Engineer: The target is an AsnC family transcriptional regulator from Actinomycetota: MIKAYILVQTEVGAAGQVTETVRSLPGVRSAEIVAGPYDAIVVAEAPTVQSLGREVIAAVQEVPRITRTTTCTVVEF

The starting nanobody, numbered sequentially along its chain, is: QVQLVESGGGLVQAGGSLRLSCAASGFEGFFLLTGWYRQAPGKQRELVAAIILRKDPSYGDSVKGRFTISRGNAKNTVYLQMNSLSVEDTAVYYCARGTRLRTFKPEEEQYAYWGQGTQVTVSS

Backbone model:
């Protein structure tokens, strides 16, 4: 399994609704509201790098009221 | 709680058009899956059209090119435009919506909410 952290910025006041919706998507392990330069952090996983990007990350980006996402893929040596 | 109400069904001549509407109430989140299904007498319920997230719609083979699913400007409203209707389109049409996805496909098991259905009858 490939793992990533998705750093999410939302419209003002939307973090609760956004995280609830994101938790309902395939490949999302968790979504939490945070304080700081981002409004939520999402933990995502998929069998391949291709499915992570094309399916899971793309689906997160389609959630209403998200304004920006930044994805940090976990690497292991 | 969550209620889906279809409207716009009725009797229409072959070759004609109808526009079905589906309104949702009692839900404050986002529907991840929206579909139209139909069931003719003695047949299994079949997919007509579906939208998953904000992706391009998918259609059943028998309605492709003739039917169009779309979202309305009003919150939680969805339409099915049905053109070039034939007798084979006679069925009860159901609106269905889901709030959780297990896959990125419009699988029938993922629809948590179903409307009561609206009858469409196409006369020759």
């Amino acid at each position: 399994m490939i793992k990533a952290y998705i750093l999410v910025q939302t419209e003002v006041g939307a973090a609760g609704q956004v995280t609830e919706t994101v938790r309902s998507l395939p490949g999302v392990r968790s979504a939490e509201i945070v304080a700081g330069p981002y409004d939520a952090i999402v933990v995502a996983e998929a069998p391949t790098v291709q499915s992570l990007g094309r399916e899971v990350i793309a689906a997160v980006q389609e959630v209403p009221r998200i304004t920006r996402t930044t994805t940090c893929t976990v690497v292991e040596f | 709680q969550v209620q889906l109400v279809e409207s716009g069904g009725g009797l229409v001549q072959a070759g004609g058009s109808l526009r079905l509407s589906c309104a949702a109430s009692g839900f404050e989140g986002f529907f991840l899956l929206t579909g139209w299904y139909r069931q003719a007498p003695g047949k299994q319920r079949e997919l007509v059209a579906a939208i998953i997230l904000r992706k391009d719609p998918s259609y059943g083979d028998s309605v492709k090119g003739r039917f169009t699913i779309s979202r309305g400007n009003a919150k939680n409203t969805v339409y099915l435009q049905m053109n070039s209707l034939s007798v084979e389109d006679t069925a009860v049409y159901y609106c269905a919506r889901g709030t959780r996805l297990r896959t990125f496909k419009p699988e029938e098991e993922q629809y948590a909410y179903w409307g009561q259905g609206t009858q469409v009858t196409v006369s020759s």

Analyst: Every structure and outcome here is predicted by a model, with no binding measured.

Engineer: What does T34V do in the binder's CDR1?

Analyst: It is expected to help, so this design becomes the template, the best so far and the base for further replacements. Neither Thr34 nor Val34 keeps in contact with the target, so the contacts don't explain the gain.

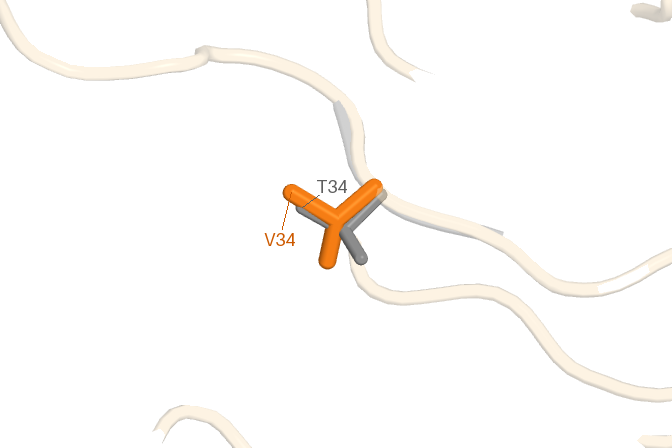
T34V, with the old side chain gray and the new one orange; target residues, otherwise blue, are too distant to be drawn. In every panel, a dashed line is a polar contact in that particular model; some don't hold up in repeat predictions, and the text doesn't count them.

Engineer: What about F30L in the same loop?

Analyst: That is expected to hurt badly. Phe30 lies against the target's Thr21 and Pro64, while leucine reaches only Pro64. Binder Leu32 and Arg54 also lose their packing against target Leu25 and Glu62, respectively. The broad aromatic ring probably fits this surface better than a smaller, branched side chain.

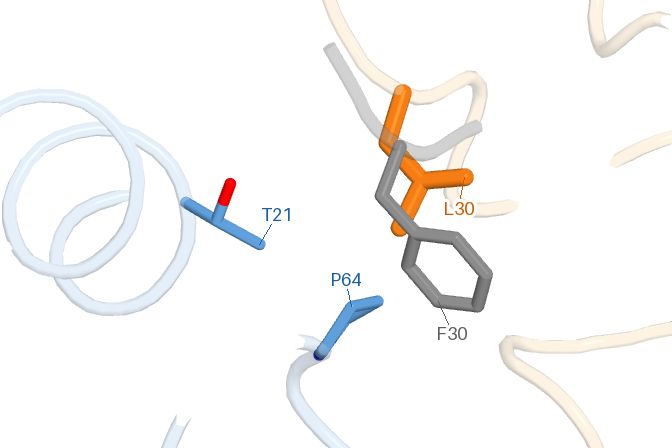
F30L beside target Thr21 and Pro64.

Engineer: And F30Y with K55H and T99N?

Analyst: Together they are expected to hurt. Tyr30 keeps both ring contacts, and Asn99 gains a backbone hydrogen bond to target Ser24. However, His55 gives up lysine's packing and salt bridge with target Glu62, and binder Leu53 also slips off that glutamate. Those losses may outweigh the new bond, though no replacement is isolated.

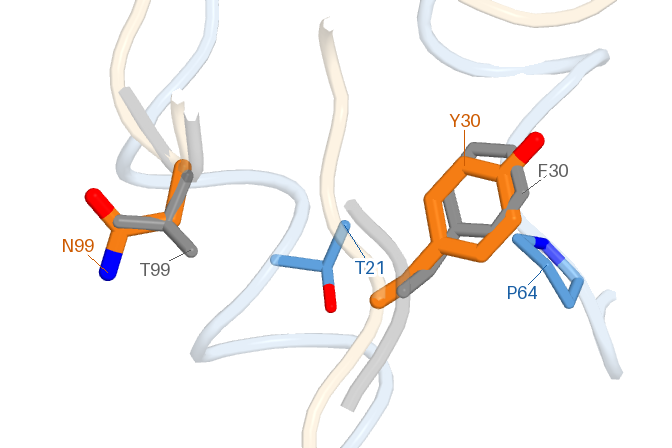
F30Y and T99N, with target Thr21 and Pro64.

Engineer: How does a design with L32H and T103W fare?

Analyst: The pair is expected to hurt severely. In the template, Leu32 rests on the target's Ser24 and Leu25, and Thr103 grazes its Pro26. The new design cannot be placed reliably, so there are no contacts to compare. A polar histidine may suit that patch poorly, or tryptophan may be too bulky.

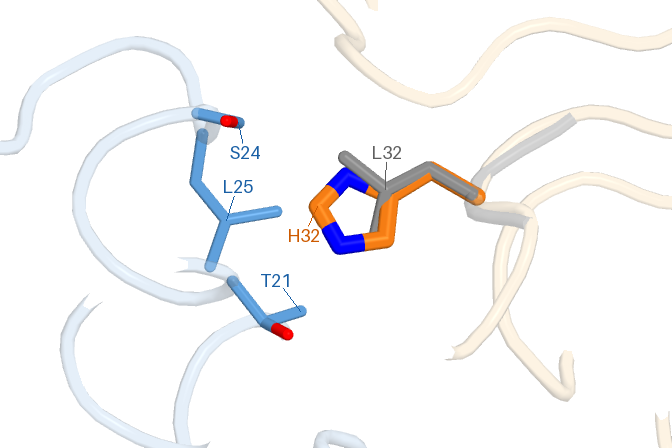
L32H laid onto the template's pose, near target Thr21, Ser24 and Leu25.

Engineer: What happens with L53I, D56R and R102H?

Analyst: These are expected to help, and all three enter the template. Ile53 reaches target Leu25 as well as Ala59 and Glu62, which leucine already covers. Asp56 has no lasting contact, whereas Arg56 lies against Glu62 and forms a salt bridge with it. His102, like the arginine before it, only brushes target Pro26.

Nearby, binder Lys55 trades its salt bridge to Glu62 for a backbone hydrogen bond. Binder Arg54 loses its packing and one hydrogen bond there but gains target Pro64, and binder Leu32 gains target Thr21. Swapping a negative charge for a positive one near a glutamate plausibly contributes, but the credit belongs to the set.

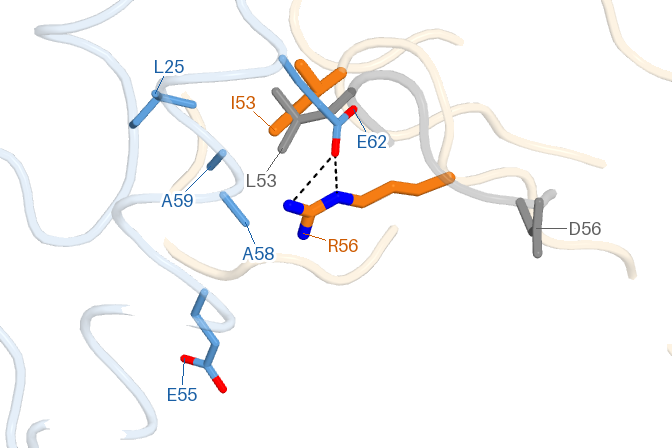
L53I and D56R, with target Leu25, Glu55, Ala58, Ala59 and Glu62.

Engineer: What do F30I, R54V and T99I do?

Analyst: They are expected to hurt a great deal. Ile30 keeps target Pro64 but loses Thr21. Val54 preserves arginine's backbone hydrogen bond to target Glu62 and its contact with Pro64, and Ile99 skims target Ser24 as threonine does. The missing ring is the likeliest cause, though the others may contribute.

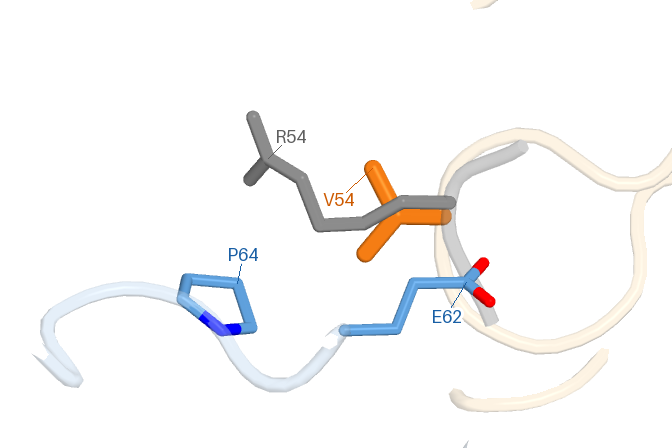
R54V beside target Glu62 and Pro64.

Engineer: And G29F, T99N and R100S?

Analyst: This combination is expected to hurt sharply. In the template, Gly29 and Thr99 lightly touch target Gln17 and Ser24, respectively, while Arg100 leans on Ser24. Serine may be too short to supply that packing, or the loop may need glycine's flexibility, but the design has no dependable placement to show either.

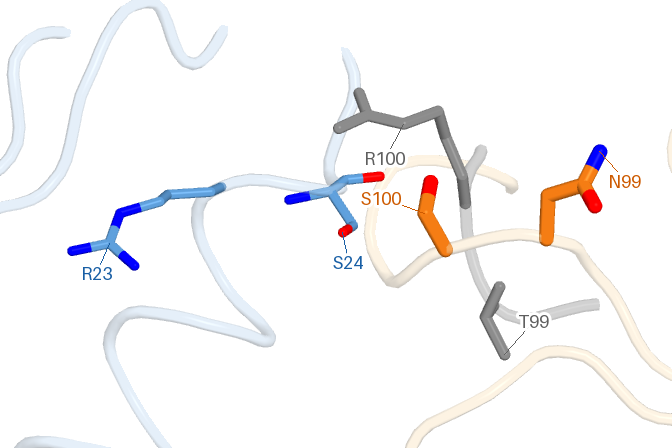
R100S and T99N laid onto the template's pose, with target Arg23 and Ser24.

Engineer: What about K55Y with Y111F?

Analyst: The pair is expected to help, and both join the template. Tyr55 keeps the backbone hydrogen bond to target Glu62 and adds packing against it. Binder Arg54 regains its packing there, while Arg56 loses its own but keeps the salt bridge. Binder position 111 makes no stable contact with either side chain. A ring against the glutamate's methylene groups could explain the gain, although an indirect effect of Phe111 remains possible.

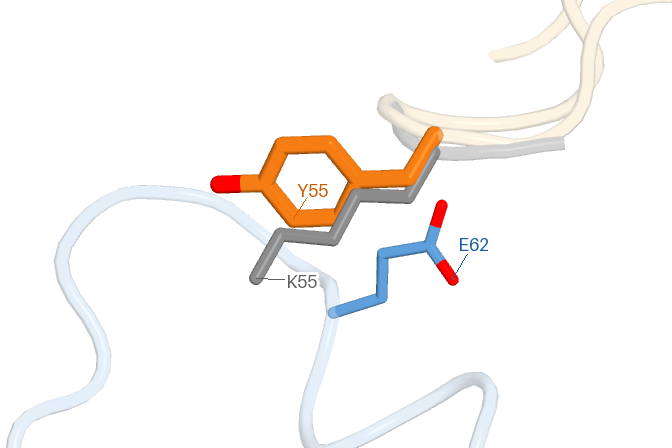
K55Y beside target Glu62.

Engineer: Suppose I53L and Y55K restore those two starting residues.

Analyst: That is expected to hurt, so Ile53 and Tyr55 stay. Leu53 misses target Leu25, Lys55 keeps only the backbone bond to target Glu62, and binder Arg54 comes off target Pro64. This suggests that at least one of the two positions contributes to the earlier gains.

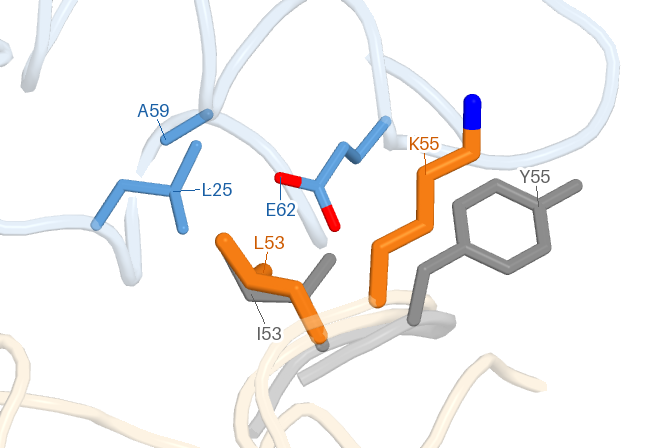
I53L and Y55K, with target Leu25, Ala59 and Glu62.

Engineer: How do G29Q and F30L fare together?

Analyst: They are expected to hurt considerably. Gln29 grazes target Glu20 instead of Gln17, Leu30 again loses target Thr21, and binder Glu28 loses its backbone hydrogen bond to Gln17. Glutamine does not rescue a replacement that is already costly alone.

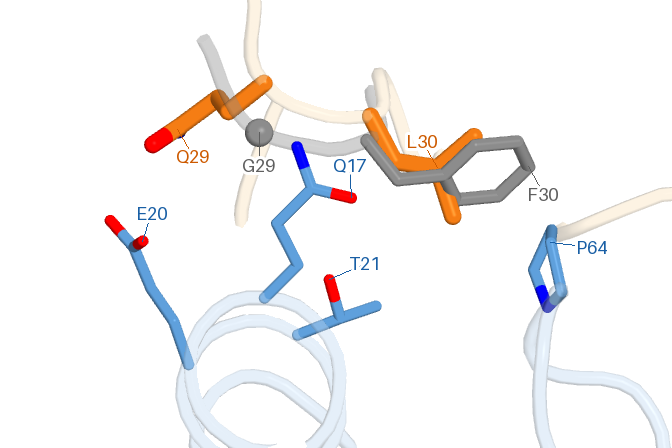
F30L and G29Q, with target Gln17, Glu20, Thr21 and Pro64.

Engineer: What comes of E28F, R56W and H102A?

Analyst: The set is expected to hurt badly. Trp56 spreads over the target's Ala58, Ala59 and Glu62 and hydrogen bonds to Glu62, but the salt bridge disappears, as does binder Arg54's packing there. Phe28 loses the backbone bond to target Gln17, while Ala102 still just brushes target Pro26. The added packing apparently cannot make up for what is lost.

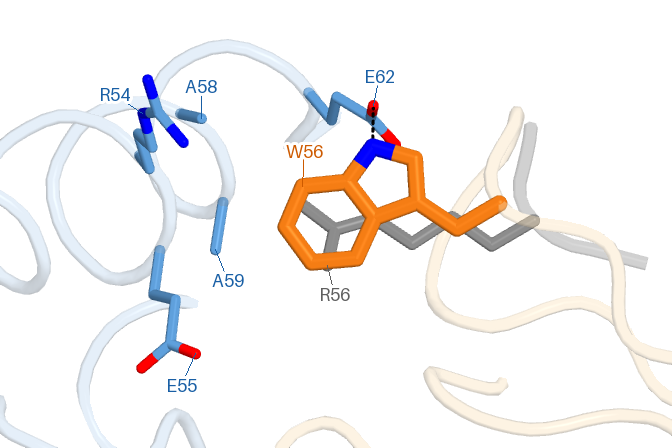
R56W, with target Arg54, Glu55, Ala58, Ala59 and Glu62.

Engineer: And F30Q alone?

Analyst: It is expected to hurt greatly. Where phenylalanine sits firmly on target Thr21 and Pro64, glutamine only skims them and Gln17, and binder Glu28 loses its bond to Gln17. A flexible polar side chain seems a poor substitute for a ring that may also steady the loop.

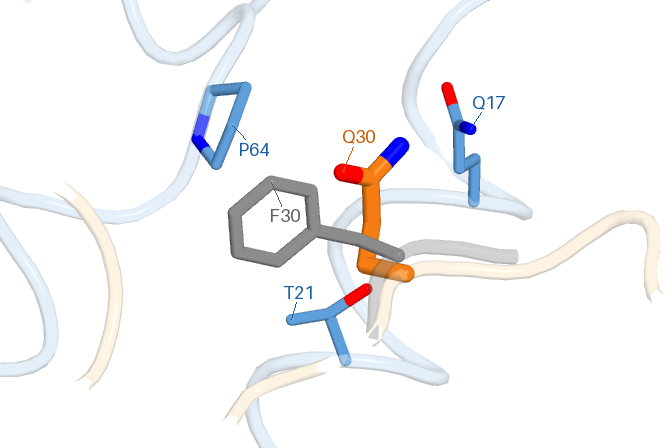
F30Q beside target Gln17, Thr21 and Pro64.

Engineer: What about G29Y, R100L and L101F?

Analyst: Those are expected to hurt severely, and no trustworthy complex emerges. In the template, Gly29 grazes target Gln17, Arg100 rests on target Ser24, and Leu101 makes a backbone-to-backbone hydrogen bond with Ser24 while covering target Pro26. New rings might crowd this arrangement, but the three effects cannot be separated.

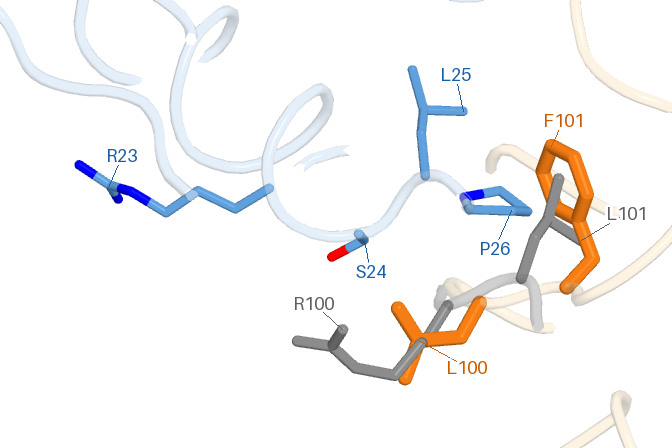
L101F and R100L laid onto the template's pose, with target Arg23, Ser24, Leu25 and Pro26.

Engineer: What does F104K do in CDR3?

Analyst: On its own it is expected to hurt a great deal. Phe104 spans the target's Pro26, Glu55 and Ala59, and with lysine the binder has no reliable placement. Although lysine could in principle pair with that glutamate, the site appears to need a broad nonpolar surface.

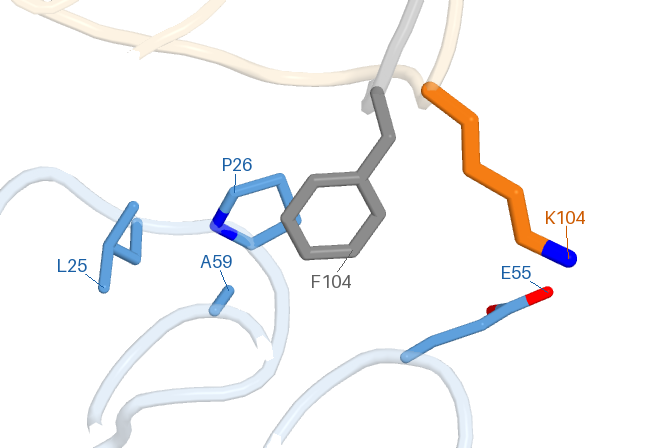
F104K laid onto the template's pose, near target Leu25, Pro26, Glu55 and Ala59.

Engineer: And F30L with Y55R?

Analyst: This pair is expected to hurt substantially. Arg55 still lies against target Glu62, trading tyrosine's backbone bond for a salt bridge, and it hydrogen bonds to the backbone of target Glu55. Leu30 reaches both target Thr21 and Pro64 this time. Yet binder Glu28 loses its bond to target Gln17, and binder Arg54 loses its bond and packing with Glu62. Keeping a position's own contacts may not be enough when its neighbors lose theirs.

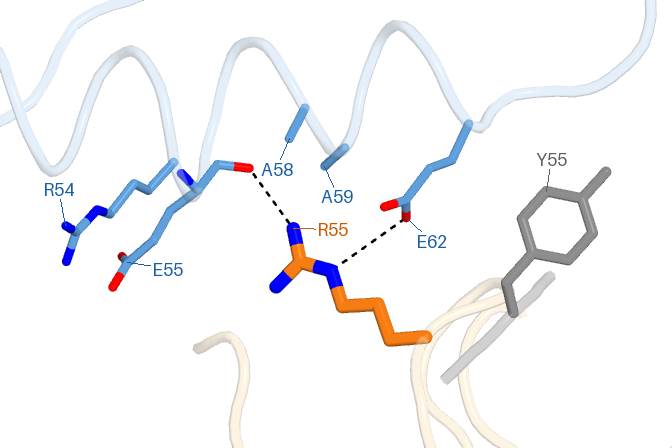
Y55R, with target Arg54, Glu55, Ala58, Ala59 and Glu62.

Engineer: How about R54Y and F104R?

Analyst: They are expected to hurt heavily, leaving the binder's position uncertain. The template's Arg54 engages target Glu62 and Pro64, and its Phe104 covers the patch around target Pro26. The result resembles that of lysine at 104, though Tyr54 may share the blame.

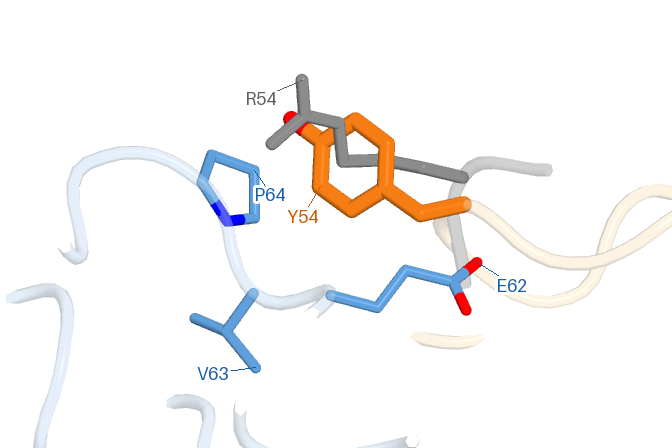
R54Y laid onto the template's pose, with target Glu62, Val63 and Pro64.

Engineer: What happens with Y55K, R56Y and H102Y?

Analyst: Together they are expected to hurt badly. Lys55 keeps the backbone bond and packing with target Glu62, and Tyr102 stays marginal at target Pro26. Tyr56, however, loses the salt bridge and finds no lasting contact, and binder Arg54 loses its packing against Glu62. As with Trp56, the missing charge pair is a plausible cause.

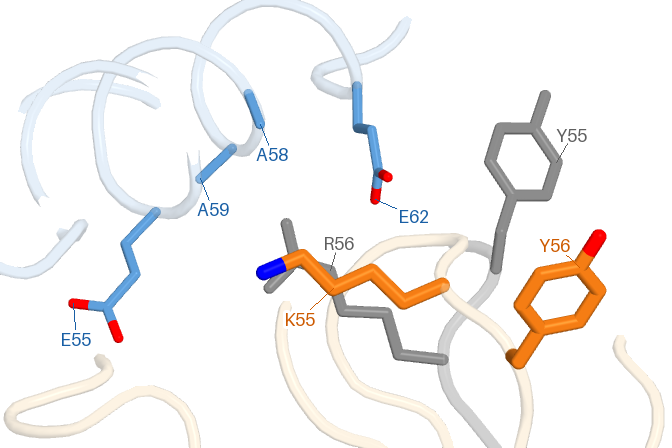
Y55K and R56Y, with target Glu55, Ala58, Ala59 and Glu62.

Engineer: Which design is best overall?

Analyst: The template carrying T34V, L53I, K55Y, D56R, R102H and Y111F. Together these are expected to help greatly relative to the start, and the interface is predicted with confidence. Its sequence is: QVQLVESGGGLVQAGGSLRLSCAASGFEGFFLLVGWYRQAPGKQRELVAAIIIRYRPSYGDSVKGRFTISRGNAKNTVYLQMNSLSVEDTAVYYCARGTRLHTFKPEEEQFAYWGQGTQVTVSS

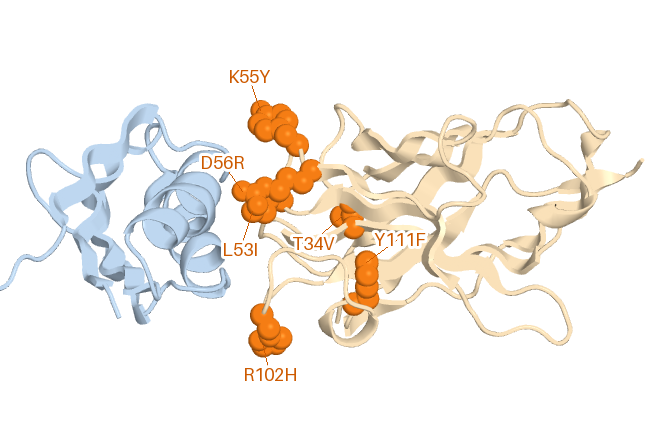
The final complex, with the target pale blue, the binder pale orange and side chains that differ from the start as orange spheres.

Engineer: So what does this target want from a binder?

Analyst: The predictions favor two aromatic anchors: Phe30 against the target's Thr21 and Pro64, and Phe104 across its Pro26, Glu55 and Ala59. The binder's Leu32, Arg100 and Leu101 cover the target from Ser24 to Pro26, and Glu28's backbone bonds to target Gln17, though none of these four is replaced alone.

Around target Glu62, the favored CDR2 combines a branched nonpolar Ile53, backbone hydrogen bonds from positions 54 and 55, an aromatic Tyr55 and a positive Arg56, all on evidence from combined replacements. Binder Val34 is favored without any steady contact.

The predictions argue against smaller aliphatic or polar side chains at binder position 30 and positive charges at 104. More tentatively, they discourage enlarging Gly29 or trading Arg56's salt bridge for aromatic bulk.